The most distinctive feature of this target site is a phenylalanine on a β-strand, a greasy aromatic patch in a surface otherwise rich in arginine. The target is a WYL domain-containing protein from Bacillaceae, and the binder is a nanobody. Both are numbered sequentially along the chains shown.

Target sequence: MNKLLLQSINQQKRLYIIYLSNTNQITKRMIRVIRINEDRVLAYCYFKQKFRIFKLENILAVEPVREHFGA

Starting nanobody: DVQLVESGGGSVQAGGSLRLSCAASGKTSSIVLMGWFRQAPGKEREGVAAGDTETGSTYYADSVKGRFTVSLDNAENTVYLQMNSLKPEDTALYYCAALSLYDIYTSEEDPDWYWGQGTQVTVSS

Folding the sequences together gives this model.
């Protein structure tokens, strides 16, 4: 679902994704999307504190991280 | 075919500031992201800050947000890290890193970064 990914880029918002890893494990990641190039998503991963490349087809679910009210 | 050279590391007391710089040479036109990683003894290398060379957008680890500023000089193929309000836990070997568009298309999860040799930052209390 590209709309949330684009909002993460344009508004610098964090997302949770459910991702099928290259070891076939279903994982939850907290990310901020940097760019999308065709089928690849470059993002910063907060749990690992690293930049990661995700295949778009392996992103199984996307949801926004809830923002703190009043900030 | 991309070489990165860091400078600006050193020792400083807590609360102090340092400015790191990293110049890229070689096939720099394909670089889409430049930034900084760090590794403290006994810890994994972690991403600190980065800038997108096309948009100028910046990204920061939570531990440095508000204290560190990354900036890019695309004309000089140089990335800077201004580090303010330094803490002893910022002590680490700081690496310049760059990512090409090719590495985005060919990598799975872990990108194939170009790396500098690192510059030591030591913050004493």
């Amino acid at each position: 679902m590209n709309k949330l990914l684009l909002q993460s880029i344009n508004q610098q918002k964090r997302l949770y994704i459910i991702y099928l890893s290259n070891t076939n494990q279903i994982t939850k990641r907290m990310i901020r999307v940097i760019r999308i190039n065709e089928d690849r998503v470059l993002a910063y991963c907060y749990f690992k504190q690293k930049f990661r490349i995700f295949k778009l087809e392996n992103i199984l679910a996307v949801e926004p991280v809830r923002e703190h009210f009043g900030a | 075919d991309v070489q990165l050279v860091e400078s600006g590391g050193g020792s400083v007391q807590a609360g102090g500031s340092l400015r790191l710089s990293c110049a890229a040479s070689g096939k720099t036109s394909s670089i889409v992201l430049m930034g900084w990683f760090r590794q403290a003894p006994g810890k994994e290398r972690e991403g600190v800050a980065a800038g997108d060379t096309e948009t100028g957008s910046t990204y920061y680890a939570d531990s440095v947000k508000g204290r560190f500023t990354v900036s890019l000089d695309n004309a000089e193929n140089t990335v800077y890290l201004q580090m303010n309000s330094l803490k002893p836990e910022d002590t680490a070997l700081y690496y310049c890193a760059a990512l090409s568009l090719y590495d985005i298309y060919t990598s799975e999860e872990d990108p194939d970064w170009y790396w500098g040799q690192g510059t030591q930052v030591t913050v004493s209390s």

All structures and binding outcomes here were computed, not measured, and none is an experimental finding.

That phenylalanine is the target's F51. In the starting model, the binder's L33, F37, A50, P111 and W113 all packed against it. Around this core, binder acids faced target bases: D52 and E54 paired with R35, E109 with R29 and R52, D110 with R52, and E44 with K50. The third CDR loop also laid L99 on L42 and I104 on R40 and I53. Each step below was compared with the running best, the strongest design so far by prediction.

### Step 1: E54D

The edit E54D, in the binder's second CDR loop, left predicted affinity about level, so the running best stayed as it was. E54 had formed a salt bridge with the target's R35, and D54 formed one too. Aspartate is one carbon shorter but carries the same negative charge, which probably explains why little changed.

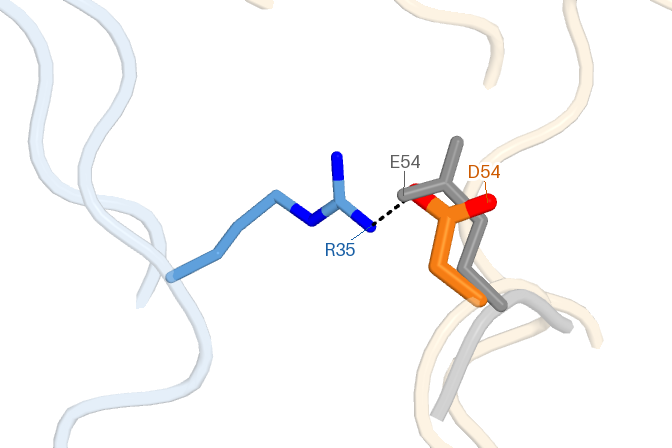
E54D beside the target's R35, with the old side chain in gray, the new one in orange and target residues in blue. Dashes in these pictures mark polar contacts in a single prediction; the text goes by what most predictions agree on, which may be fewer bonds.

### Step 2: Y59K and Y105W

Y59K and Y105W were made together, and the predicted affinity fell; neither was kept. Y59, in the second CDR loop, had packed on the target's R32 and I34. Y105, in the third, had packed on N37 and E38, while its backbone hydrogen-bonded to R40. The model could not place the new side chains reliably, so their contacts cannot be read. Lysine's positive charge may have suited the neighborhood of R32 poorly, but the two effects cannot be separated.

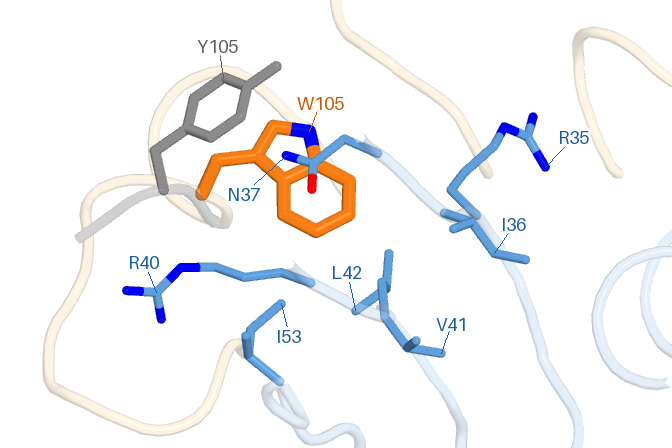
Y105W with the target's R35, I36, N37, R40, V41, L42 and I53.

### Step 3: I104F

With I104F, in the third CDR loop, the modelled interaction got stronger, and the edit was carried forward. I104 had packed on the target's R40 and I53. F104 kept both and added R35, I36, N37, V41 and L42. The larger, aromatic side chain likely covered more of this mixed surface of aliphatic side chains and arginines. Nearby, L33 gained packing on I34, while P111 lost its contact with F51.

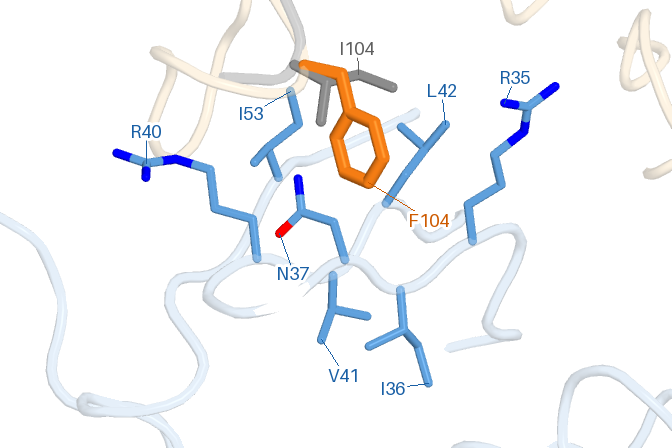
I104F with the target's R35, I36, N37, R40, V41, L42 and I53.

### Step 4: D110N

D110N, also in the third CDR loop, underperformed the running best in silico and was dropped. D110 had formed a salt bridge with the target's R52. Asparagine is nearly the same size but uncharged, so losing that ionic pairing is the likeliest reason. The new side chain had no dependable modelled position, so any replacement contact remains unknown.

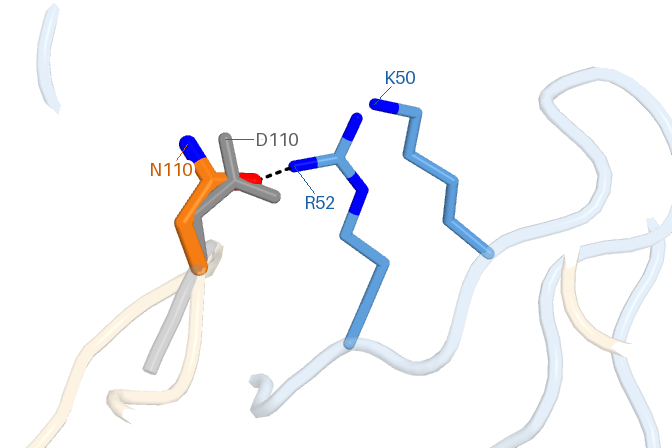
D110N near the target's K50 and R52.

### Step 5: F104V

F104V returned to the position changed in step 3, and the predicted affinity fell sharply. The running best kept its phenylalanine, which packed on the target's R35, I36, N37, R40, V41, L42 and I53. Valine is much smaller and has no ring, so it probably could not cover that surface. Its own contacts could not be modelled with confidence.

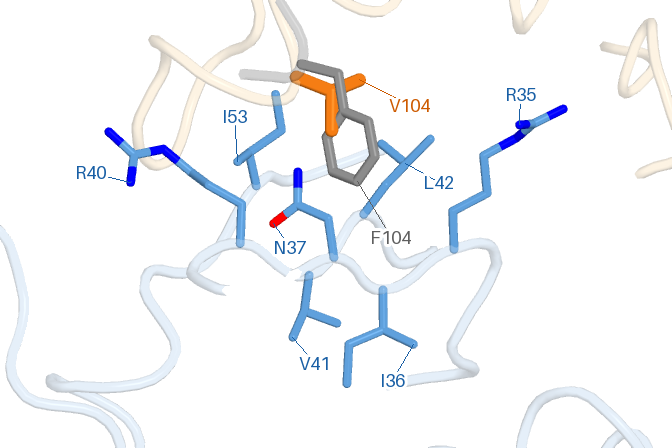
F104V with the target's R35, I36, N37, R40, V41, L42 and I53.

### Step 6: F104Y

F104Y, at the same position, neither outperformed nor underperformed the running best in silico, and F104 stayed. Y104 still packed on the target's R35, N37, R40, L42 and I53, though no longer on I36 or V41. Its side chain also hydrogen-bonded to the backbone of R35, N37 and R40. These polar gains may have roughly offset the lost packing, along with a hydrogen bond between the binder's E108 and the target's N58.

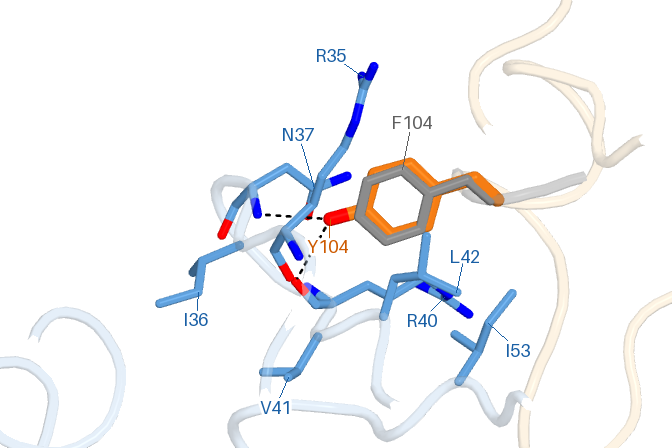
F104Y with the target's R35, I36, N37, R40, V41, L42 and I53.

### Step 7: T53F

T53F, in the second CDR loop, weakened the modelled interaction and was not kept. T53 lies between the two acids that pair with the target's R35, and had only a marginal contact with that arginine itself. Phenylalanine is far bulkier, and may have been hard to accommodate there. Its modelled placement was too uncertain to show what it touched.

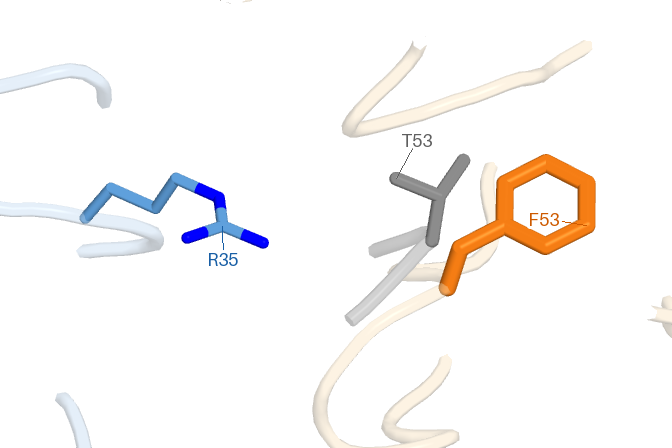
T53F beside the target's R35.

### Step 8: V32I and Y105L

V32I and Y105L were made together and outperformed the running best in silico; both were carried forward. In the first CDR loop, I32 kept V32's packing on the target's R35 but lost a backbone hydrogen bond to it. In the third, L105 gave up Y105's packing on N37 but kept the backbone hydrogen bond to R40. P111 regained its packing on F51, while F104 lost I36 and E108 lost a hydrogen bond to Y19. This mixed balance does not clearly explain the gain, nor does it show which edit mattered.

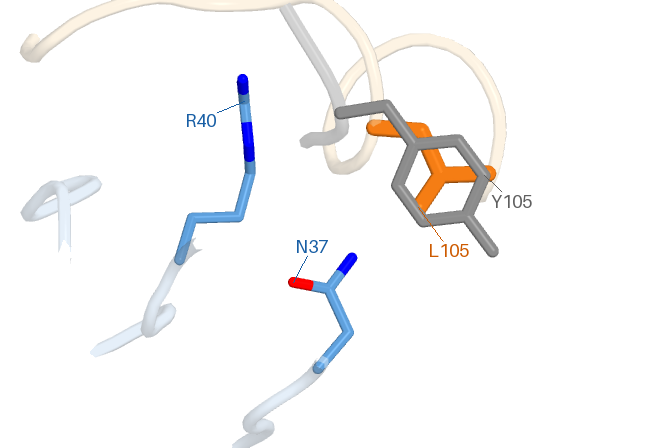
Y105L with the target's N37 and R40.

### Step 9: L99I

L99I, in the third CDR loop, lowered the predicted affinity, so L99 stayed. The leucine had packed firmly on the target's L42; the isoleucine made only light contact with L42 and I53. The two side chains are equally greasy and equal in size, so the difference probably lies in shape, with isoleucine branching closer to the backbone.

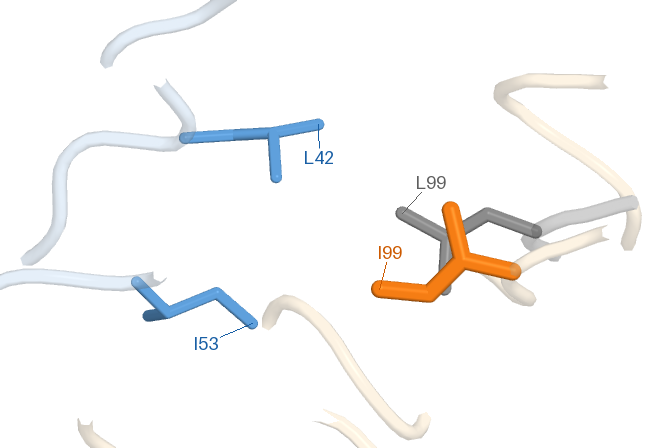
L99I with the target's L42 and I53.

### Step 10: D112Y

D112Y, near the end of the third CDR loop, raised the predicted affinity and was carried forward. Neither D112 nor Y112 held a lasting contact with the target, and no other contact changed. The edit replaced a negative charge with a large, neutral aromatic side chain, but the modelled interface does not show why that helped.

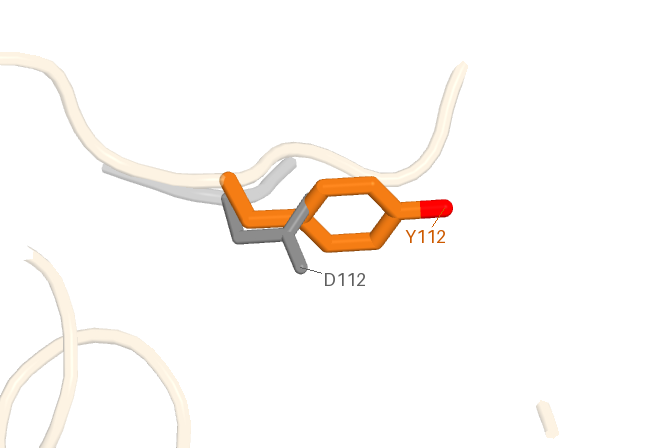
D112Y, with no target residue close enough to be drawn.

### Step 11: L99I

L99I was made again, now on a running best carrying Y112, and the modelled interaction became much weaker. L99 was retained. This time I99 did pack on the target's L42, as leucine had. Elsewhere, F104 lost its backbone hydrogen bond to R40 and E109 lost its packing on R52, while E44 gained a salt bridge with K50. Those losses may have contributed, perhaps because the branched side chain shifted the loop slightly.

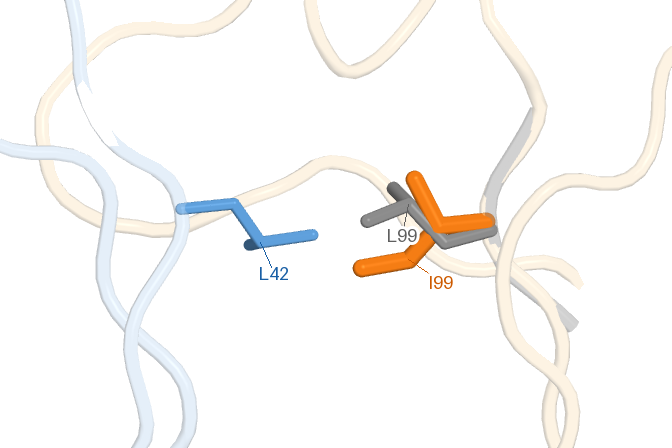
L99I beside the target's L42.

### Step 12: L33V

L33V, in the first CDR loop, sharply underperformed the running best in silico and was dropped. L33 had packed on the target's I34 and F51. V33 lost F51 and only grazed I34 and L42. Valine is greasy too, but shorter, so it probably left the aromatic patch less well covered. A new contact between P111 and R52 did not make up for it.

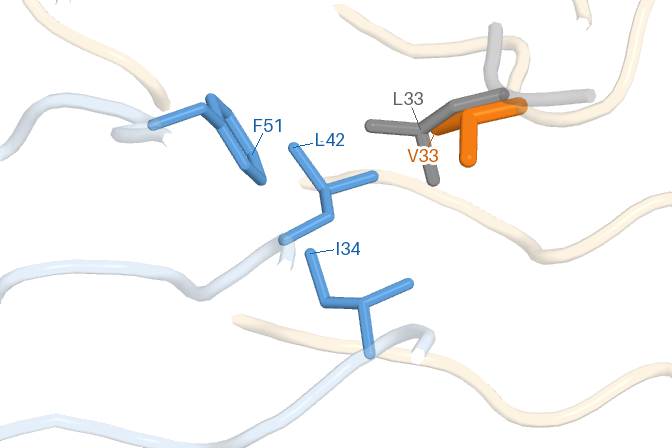
L33V with the target's I34, L42 and F51.

### Step 13: S57I

S57I, in the second CDR loop, made the modelled interaction stronger and joined the running best. S57 had made only slight contact with the target's Q12. I57 packed on both Q12 and I9, a residue in a helix. Swapping a small polar side chain for a larger greasy one likely gave I9 a hydrophobic partner.

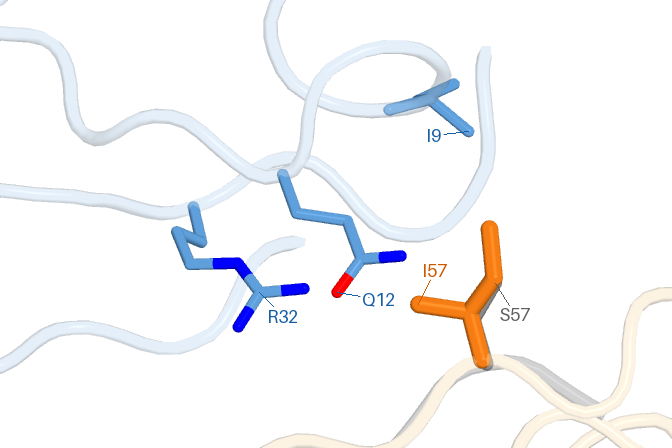
S57I with the target's I9, Q12 and R32.

### Step 14: E109Y

For E109Y, in the third CDR loop, predicted affinity was essentially unchanged, and E109 stayed. The glutamate had formed salt bridges with the target's R29 and R52. Tyrosine replaced them with hydrogen bonds to the same arginines, kept the packing on R52 and added F54. The backbone pairing with I53 also survived. Aromatic packing and hydrogen bonding may have compensated for the lost charge.

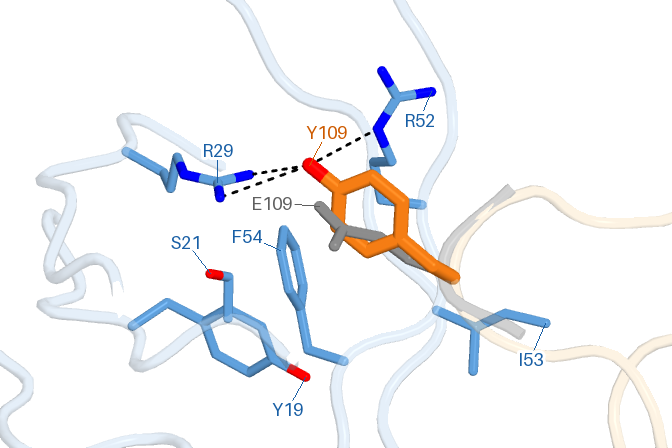
E109Y with the target's Y19, S21, R29, R52, I53 and F54.

### Step 15: L33F and T58K

L33F and T58K were made together, and predicted affinity dropped steeply; neither was kept. F33 held on to the target's I34 and F51 and added L42. K58, in the second CDR loop, lost T58's backbone hydrogen bond to R32 and found no stable contact. Y59 gained packing on Y44, Y46 and F51, but G47 lost its backbone hydrogen bond to Y44 and I57 lost I9. Lysine's positive charge near R32 may have hurt, though the pair leaves each edit's share unknown.

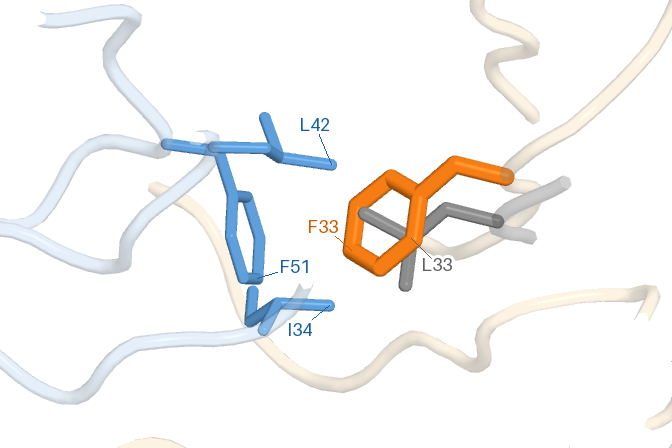
L33F with the target's I34, L42 and F51.

### Step 16: L99I

L99I was made once more, now with I57 in the running best, and it underperformed in silico. L99 remained. Both side chains packed on the target's L42, and no other contact changed. The listed contacts therefore do not explain the drop; a subtler difference in fit is possible.

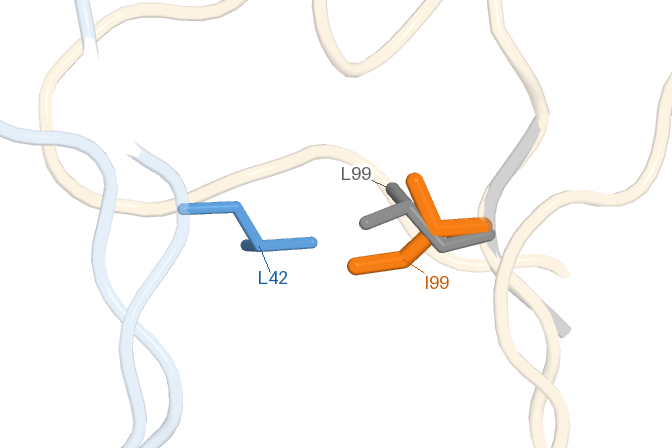
L99I beside the target's L42.

### Step 17: L99V

L99V made the modelled interaction far weaker, and the running best kept its leucine. L99 had packed on the target's L42, whereas V99 made no lasting contact with the target. Valine is smaller as well as branched near the backbone, so it probably fell short of L42.

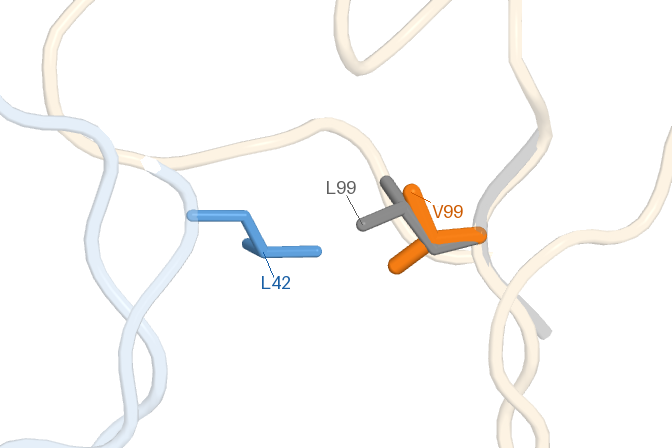
L99V beside the target's L42.

### The overall best

The best design overall was the one reached with S57I. It carries V32I, S57I, I104F, Y105L and D112Y, and its predicted affinity is far above that of the starting nanobody.

Best design: DVQLVESGGGSVQAGGSLRLSCAASGKTSSIILMGWFRQAPGKEREGVAAGDTETGITYYADSVKGRFTVSLDNAENTVYLQMNSLKPEDTALYYCAALSLYDFLTSEEDPYWYWGQGTQVTVSS

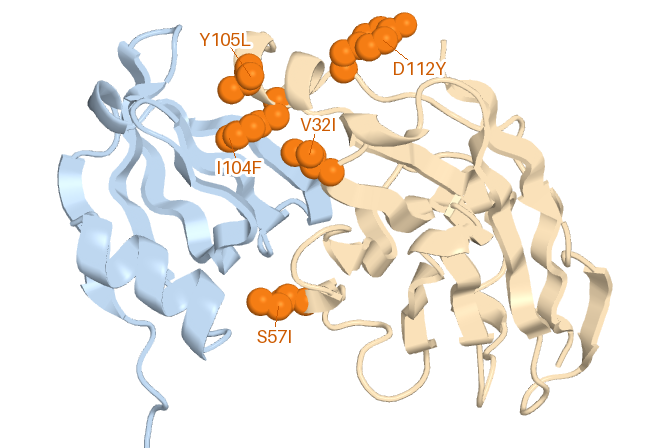
The whole complex, with the target in pale blue, the binder in pale orange and the side chains that differ from the start as orange spheres.

### What this target wants from a binder

The predictions favor a greasy core ringed by acids. At 33 and 99, they favor leucine: valine was much worse at both, and isoleucine at 99 was worse every time. Phenylalanine at 33 remains unresolved, because it came with T58K. Position 104 wants a large aromatic, either phenylalanine or tyrosine, over the target's R35, R40, L42 and I53. Isoleucine suits 57, where it meets I9.

Opposite the target's arginines, an acid is favored at 110 for R52 and at 54 for R35, where aspartate and glutamate did equally well. At 109, glutamate and tyrosine were interchangeable. Isoleucine at 32 and leucine at 105 are favored only as a pair, and tyrosine at 112 helped for reasons the contacts do not reveal.

The predictions advise against shortening the greasy side chains at 33, 99 and 104, neutralizing D110, or placing a bulky ring at 53. Lysine at 58 or 59 is also best avoided near R32, though more tentatively, since each was modelled only alongside another edit.